Q: What are the two sequences?

A: The target is the bacterial cold shock-like protein CspD: METGTVKWFNNAKGFGFICPAGGGEDIFAHYSTIQMDGYRTLKAGQKVNFSVHQGPKGNHASLIVPLEEGAKSKKSDPISS

The starting binder is an antibody Fv, numbered sequentially along each chain: VH: EVQLVESGGGLVQPGGSLRLSCAASGYISKYDIYNWVRQAPGKGLEWMGWIFIYNDMTIYADSVKGRFTFSLDTSKSTAYLQMNSLRAEDTAVYYCARENGENYYLYWGQGTLVTVSS VL: DIQMTQSPSSLSASVGDRVTITCKASQNIDNELAWYQQKPGKAPKALIYSASKRVSGVPYRFSGSGSGTDFTLTISSLQPEDFATYYCQQNNHALLTFGQGTKVEIK

The predicted pose of the binder on its target:
Amino acid sequence: METGTVKWFNNAKGFGFICPAGGGEDIFAHYSTIQMDGYRTLKAGQKVNFSVHQGPKGNHASLIVPLEEGAKSKKSDPISS
Amino acid sequence: EVQLVESGGGLVQPGGSLRLSCAASGYISKYDIYNWVRQAPGKGLEWMGWIFIYNDMTIYADSVKGRFTFSLDTSKSTAYLQMNSLRAEDTAVYYCARENGENYYLYWGQGTLVTVSS
Amino acid sequence: DIQMTQSPSSLSASVGDRVTITCKASQNIDNELAWYQQKPGKAPKALIYSASKRVSGVPYRFSGSGSGTDFTLTISSLQPEDFATYYCQQNNHALLTFGQGTKVEIK
Repeated sequence: METGTVKWFNNAKGFGFICPAGGGEDIFAHYSTIQMDGYRTLKAGQKVNFSVHQGPKGNHASLIVPLEEGAKSKKSDPISS
Repeated sequence: EVQLVESGGGLVQPGGSLRLSCAASGYISKYDIYNWVRQAPGKGLEWMGWIFIYNDMTIYADSVKGRFTFSLDTSKSTAYLQMNSLRAEDTAVYYCARENGENYYLYWGQGTLVTVSS
Repeated sequence: DIQMTQSPSSLSASVGDRVTITCKASQNIDNELAWYQQKPGKAPKALIYSASKRVSGVPYRFSGSGSGTDFTLTISSLQPEDFATYYCQQNNHALLTFGQGTKVEIK
């Protein structure tokens, strides 16, 4: 697992990007890969551990573990397409 | 800076099809999200869904799911709205509206009118 | 879906008046609300995002406040160019929704 900081995360759309601590390109983050109770979301500036998976459009996070006591939400998961 | 221009609107019969284009000029980032919003004459704004440039991920509002399809041609900086099985209640001005994922507001093109009538 | 209810549906006011428009969400949306201005025959234009942050270039007479379910757009001194319809919009949930609009007419 790598460490990084959330660049941005859009709650309504359920995705965002992570800046790896070691540098390199931003990593796509989808809510479905977030390991937390309740509504799965992240905040800009939040510290995370994550696994990287290579995809055709670039690297994406396959497991995201918040490192800080993040706020939990009672909202339902974002609607998938 | 970035300008959005919708086109392809016009008069179409019930049951017909129409494709709208949203051409973007200026800088386009991988974070950009195209929303489609319509406004029936004299009515409010109705969000129809969005498409994400990075991976073409889409969400559709229930009112248009199954009949309308969003797509992108990134080589032309253009988003498309394919409308099928059109009904009179689809008569509206259709806007494309873009956001980047870091900002939580939309900026809009000028819209294109679609009239569904016999 | 989150329902967004605006009040009033319309109003008439004089140049220089303080105008207040409210928007109520059917459930908590934190501060994830934007306000738009639409003039007749034109596309909407963003005024406020994150409940209270002014979009660049928007006159200071426009301000937003509120959080949770109750939000307010204020025009501190109405100008002739402020004749328009105003919409709130939540972006807290995947299905984005707009308020029904508030028409502001200048006497």

Q: Where is the site?

A: It spans target strands bearing the aromatics W8, F15, F17 and F28, bordered by K7, N10, A12, K13, D26 and K57. The structures and binding outcomes here are all in silico predictions, not measurements. Binder residues are marked VH or VL, and each variant is compared with the template, the best design so far.

Q: What does VH E102→A + VL H93→S do?

A: It is predicted to boost binding, and becomes the template. In CDR-H3, alanine rests against target W8 as glutamate did, while VL 93 still only grazes target A12. Removing a charge beside an aromatic ring may help, but neither substitution is tested alone.

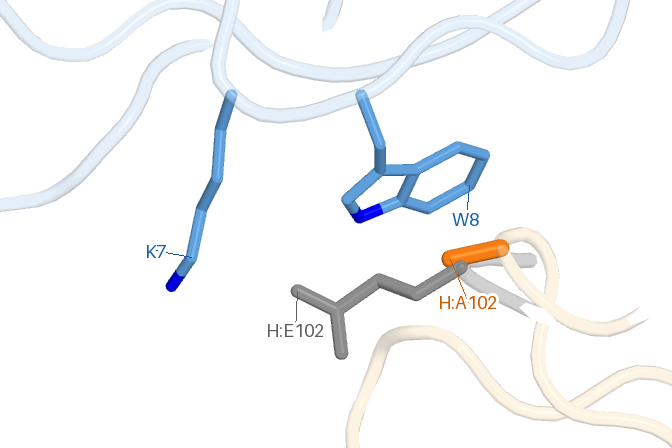
VH E102→A near target K7 and W8, with the old side chain gray, the new one orange and target residues blue. Each close-up shows one of several predicted models, with close polar atoms joined by dashes; the discussion ignores those that don't recur across predictions.

Q: And VH Y31→M + W50→I + Y54→R + D56→Y?

A: Predicted binding weakens sharply, and no reliable pose emerges. The three replaced aromatics lay against target W8, F15, F17 and F28, and VH D56 formed a salt bridge with target K57. Losing so much together probably undermines the interface.

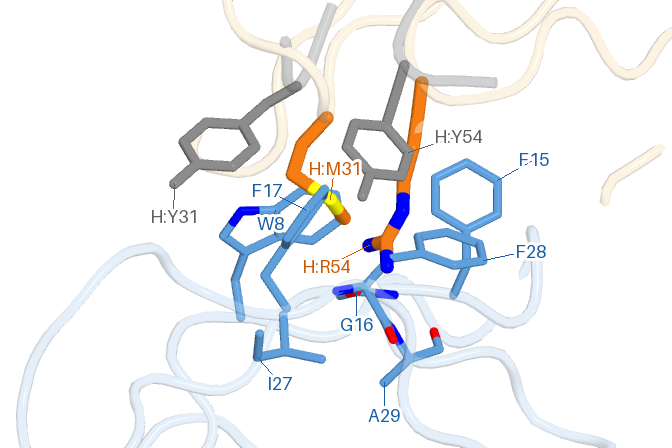
VH Y54→R and Y31→M, laid onto the earlier pose, near target W8, F15, F17 and F28.

Q: What about VH L106→D + VL N92→D?

A: This pair is predicted to diminish binding greatly. VH 106 has no stable target contact either way, and VL 92 only skims target A12. Yet the pose moves, parting VH Y31 from target W8 and breaking backbone hydrogen bonds from VH G101 to target N10 and VL A94 to target A12. The damage seems indirect.

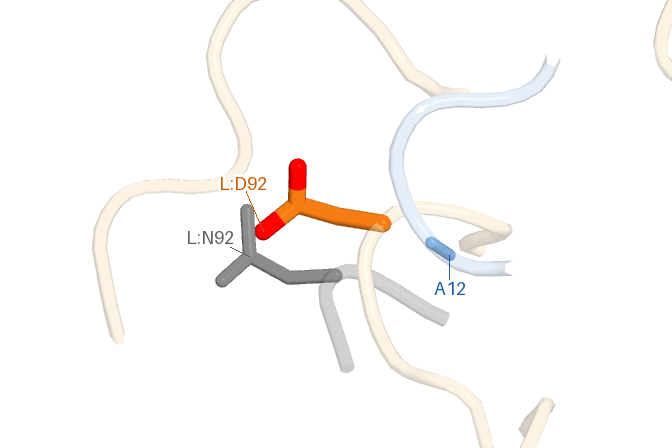
VL N92→D beside target A12.

Q: How does VH M57→E + N100→D + A102→P + Y105→K fare?

A: Predicted binding is about unchanged, so the template stays. Glutamate at VH 57 loosens methionine's contact with target F15, proline still meets target W8, and VH 100 and 105 make no lasting contact. VL A94 gains contact with target K13, so small effects may cancel.

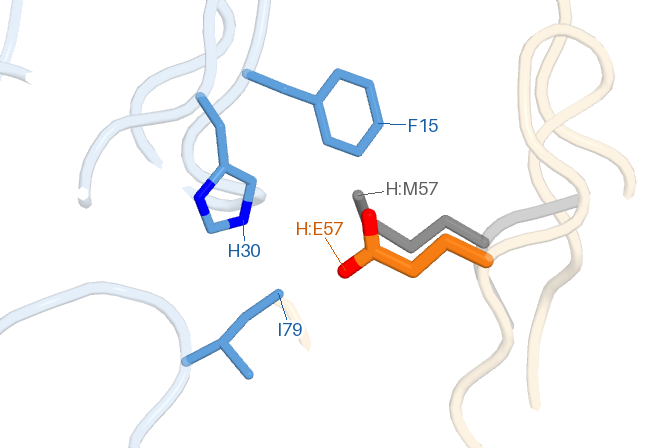
VH M57→E near target F15, H30 and I79, with the old binder laid onto the new pose.

Q: And VH D32→Y + Y104→S + VL K53→S + N92→D?

A: The set is predicted to strengthen binding, and all four carry forward. VL 92 still just brushes target A12 and the others make no consistent contact, so the contacts don't explain the gain. Since VL N92→D is accommodated here, VH L106→D is the likelier cause of the earlier loss.

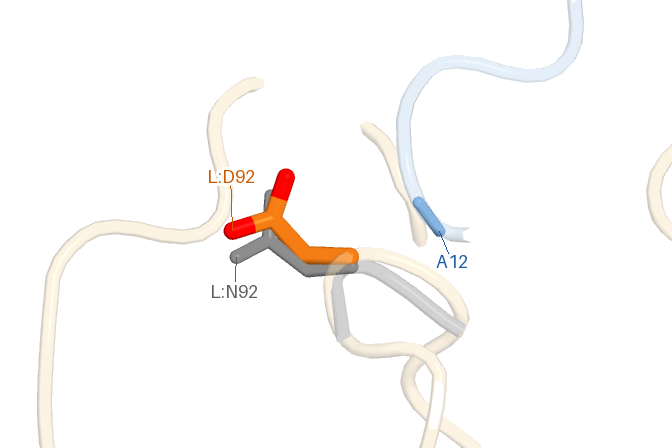
VL N92→D next to target A12.

Q: What does VH Y54→R do alone?

A: It is predicted to weaken binding. This CDR-H2 tyrosine lies against target F17 and F28. Arginine keeps F17 and hydrogen-bonds to the target backbone at K57 and N59, but loses F28, while VH K30 slips off F17. The polar bonds apparently cannot replace a ring.

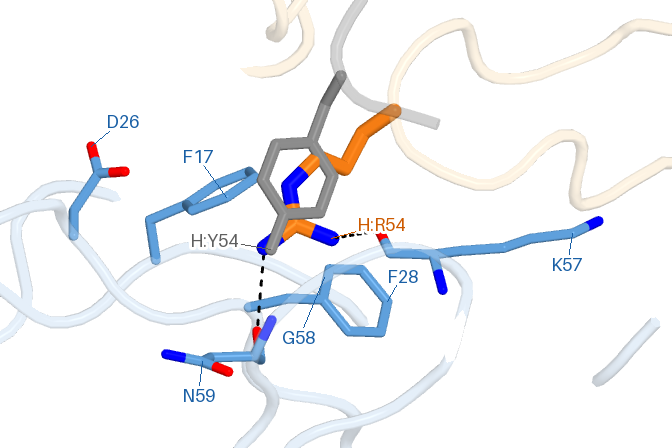
VH Y54→R among target F17, F28, K57 and N59.

Q: What about VH Y31→K + N55→Q + E99→F + VL L96→P?

A: Binding is predicted to diminish. Lysine at VH 31 keeps target F17 and pairs with target E25, but gives up tyrosine's contacts with target K7 and W8. VH F99 forfeits the salt bridge to target K13, which VL 96 also stops brushing. New contacts, including VH Q55 on target F28, seem insufficient compensation.

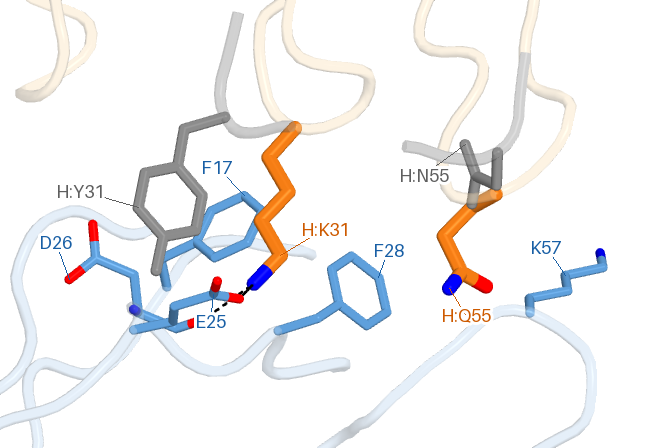
VH Y31→K and N55→Q near target F17, E25, D26 and F28, with the old binder laid onto the new pose.

Q: And VH A102→E + VL S53→K + D92→N + S93→H?

A: Restoring these starting residues is predicted to weaken binding. VH 102 still meets target W8, VL 92 and 93 graze target A12, and VL 53 has no stable contact. Something in the set matters, but the contacts don't show what.

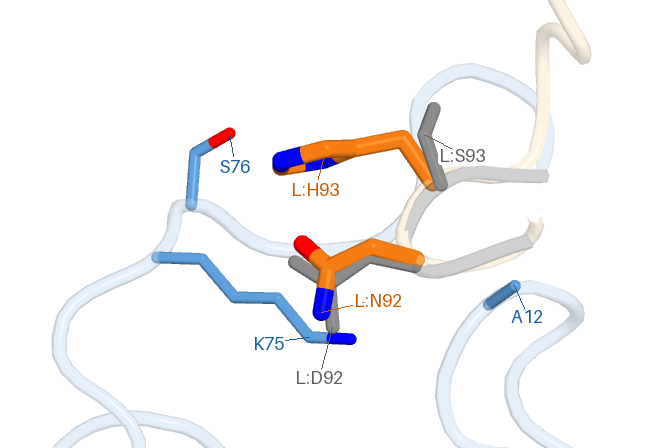
VL D92→N and S93→H near target A12, K75 and S76, with the old binder laid onto the new pose.

Q: How does VH W50→M + A102→G fare?

A: A large drop in binding is predicted. Tryptophan spans target K13 and F15, whereas methionine reaches only K13, and glycine scarcely meets target W8. The salt bridge from VH K30 to target D26 also goes. Both substitutions shrink nonpolar surface against target rings, so either could be responsible.

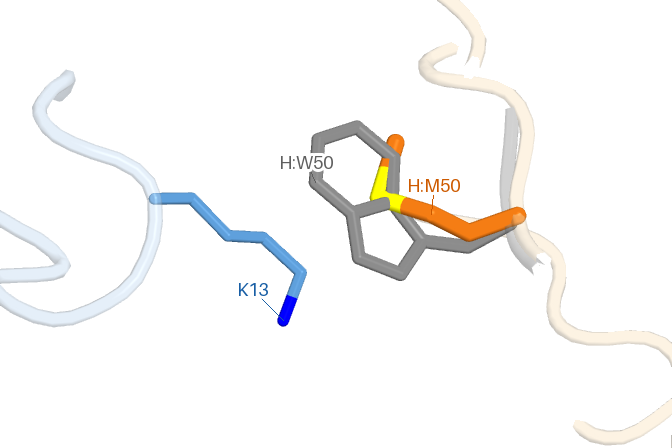
VH W50→M beside target K13, with the old binder laid onto the new pose.

Q: What about VH Y31→M + VL A94→T?

A: They are predicted to diminish binding severely. Methionine retains contact with target K7, W8, F17 and D26, but lacks the hydroxyl for tyrosine's hydrogen bonds to K7 and D26. VL T94 touches target K13 but loses the backbone bond to A12. The links from VH K30, M57 and G101 to target D26, F15 and N10 also disappear, suggesting that nonpolar contact alone cannot keep the loops seated.

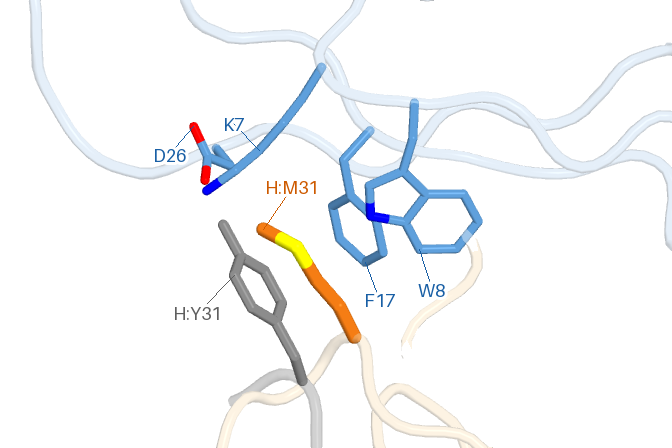
VH Y31→M among target K7, W8, F17 and D26.

Q: And VH K30→I + Y31→V + G101→L + VL N91→Q?

A: Binding is predicted to weaken drastically, with no dependable pose to inspect. The side chains that bonded to target K7 and D26 are gone from CDR-H1, and leucine may crowd the spot where VH G101 bonded to target N10. VL N91 only skimmed target A12. Their separate effects are unknown.

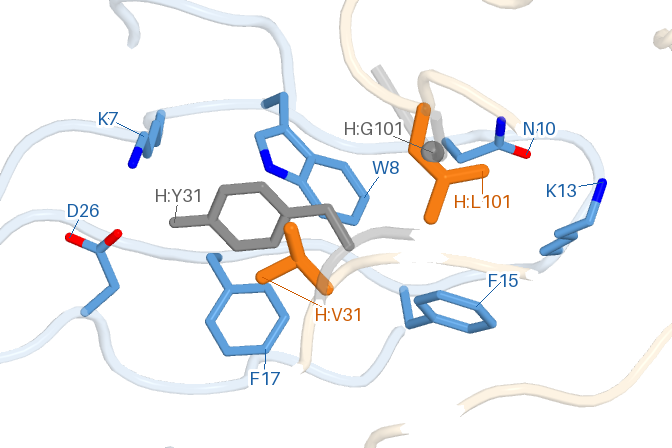
VH Y31→V and G101→L near target K7, W8, N10, F17 and D26.

Q: What does VH K30→A do?

A: It is predicted to diminish binding. Lysine lays its hydrocarbon stem against target F17 and its charged tip against target D26. Alanine does neither, which probably accounts for the loss.

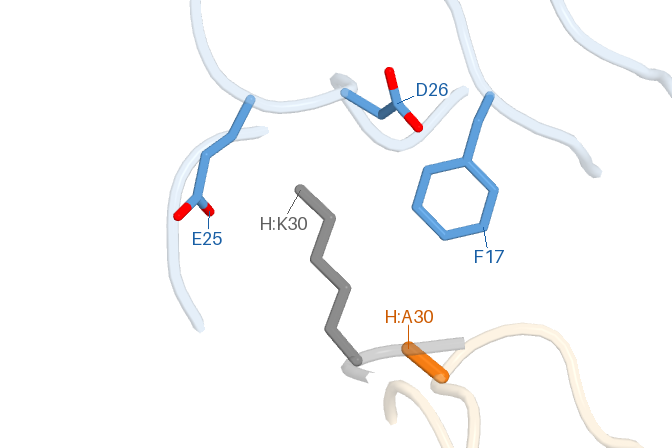
VH K30→A near target F17, E25 and D26.

Q: What about VH A102→V + VL S93→A?

A: This variant is predicted to weaken binding. Valine still contacts target W8, and VL 93 still grazes target A12. Branching might fit CDR-H3 poorly, or the serine hydroxyl might matter, but the contacts leave this open.

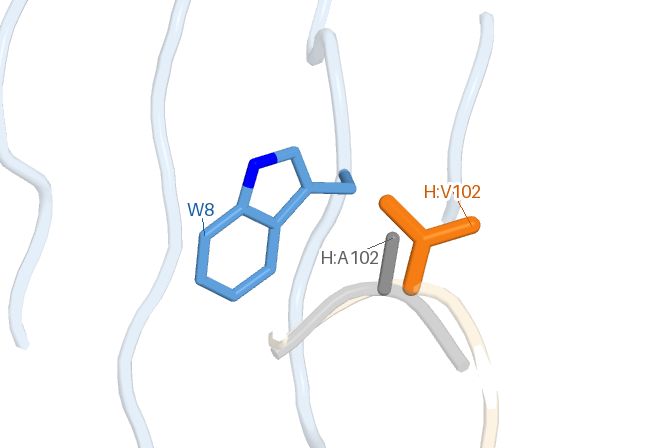
VH A102→V beside target W8, with the old binder laid onto the new pose.

Q: And VH Y105→R?

A: It is predicted to boost binding, and joins the template. Neither side chain holds a stable target contact from this CDR-H3 position, but VH N55 now settles against target K57. The benefit may be indirect. Lysine here brought no net gain, though it came with three other substitutions.

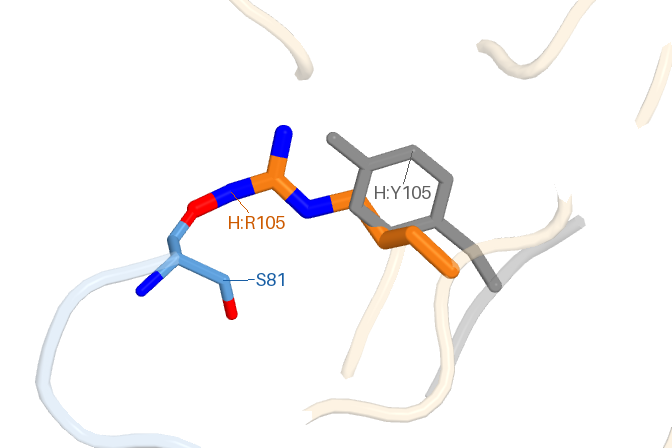
VH Y105→R and target S81, with the old binder laid onto the new pose.

Q: How does VH Y54→F + VL D30→N fare?

A: Binding is predicted to hold roughly steady, and the template is kept. Phenylalanine loses the hydrogen bond to the backbone of target N59, but keeps target F17 and F28 and adds G58 and H60. VL N30 drops the salt bridge to target K75. Both polar links look dispensable, unless the added contacts offset their loss.

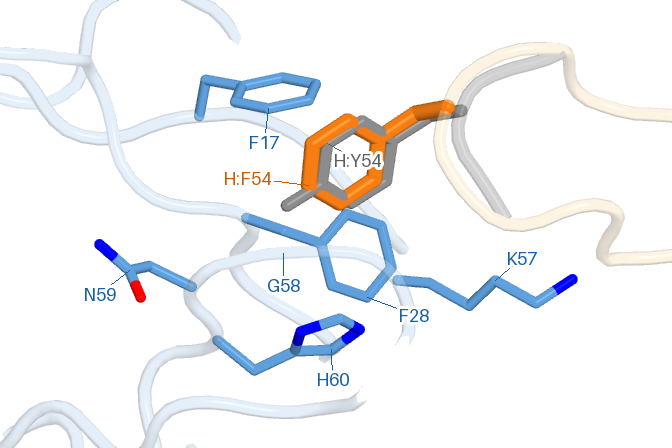
VH Y54→F among target F17, F28, G58, N59 and H60.

Q: And VH Y54→V?

A: The substitution is predicted to weaken binding. Valine hardly reaches target F17 and loses F28 and N59. Salt bridges to target D26 and K75 also break, and VH N55 leaves target K57. Taken with arginine and phenylalanine, this suggests the position needs an aromatic ring rather than just a hydrophobic group.

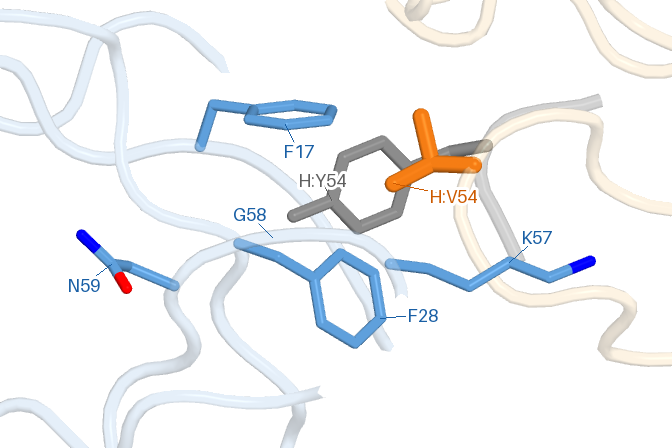
VH Y54→V near target F17, F28 and N59.

Q: Which design is best overall?

A: The template carrying VH D32→Y + E102→A + Y104→S + Y105→R + VL K53→S + N92→D + H93→S. It is predicted to strengthen binding greatly over the start, with a confidently modelled interface in which VL D92 also forms a salt bridge with target K75. Its sequence is: VH: EVQLVESGGGLVQPGGSLRLSCAASGYISKYYIYNWVRQAPGKGLEWMGWIFIYNDMTIYADSVKGRFTFSLDTSKSTAYLQMNSLRAEDTAVYYCARENGANSRLYWGQGTLVTVSS VL: DIQMTQSPSSLSASVGDRVTITCKASQNIDNELAWYQQKPGKAPKALIYSASSRVSGVPYRFSGSGSGTDFTLTISSLQPEDFATYYCQQNDSALLTFGQGTKVEIK

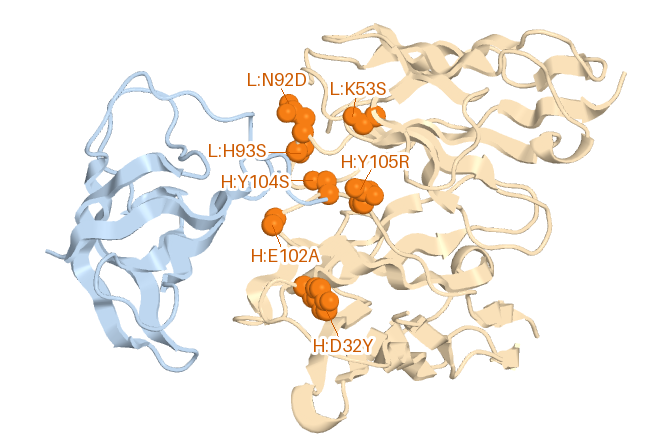
The final complex, with the target pale blue, the binder pale orange and side chains differing from the start as orange spheres.

Q: What does this target want from a binder?

A: The predictions favor rings against its aromatic face: VH W50 and F52 on target F15, and tyrosine or phenylalanine at VH 54 on target F17 and F28. At VH 31 they favor tyrosine, which covers target W8 and F17 while hydrogen-bonding to K7 and D26.

Around that core, the favored design pairs opposite charges: VH K30 with target D26, VH E99 with K13, VH D56 with K57, and VL D30 and D92 with K75. Small residues at VH G101 and VL A94 make backbone bonds to target N10 and A12, and VH A102 rests on W8. Arginine is favored at VH 105 despite making no stable contact.

The predictions argue against replacing the core rings with aliphatic or charged side chains and against shortening VH K30. Less certainly, they disfavor glycine at VH 102, bulkier residues at VH 101 or VL 94, and aspartate at VH 106.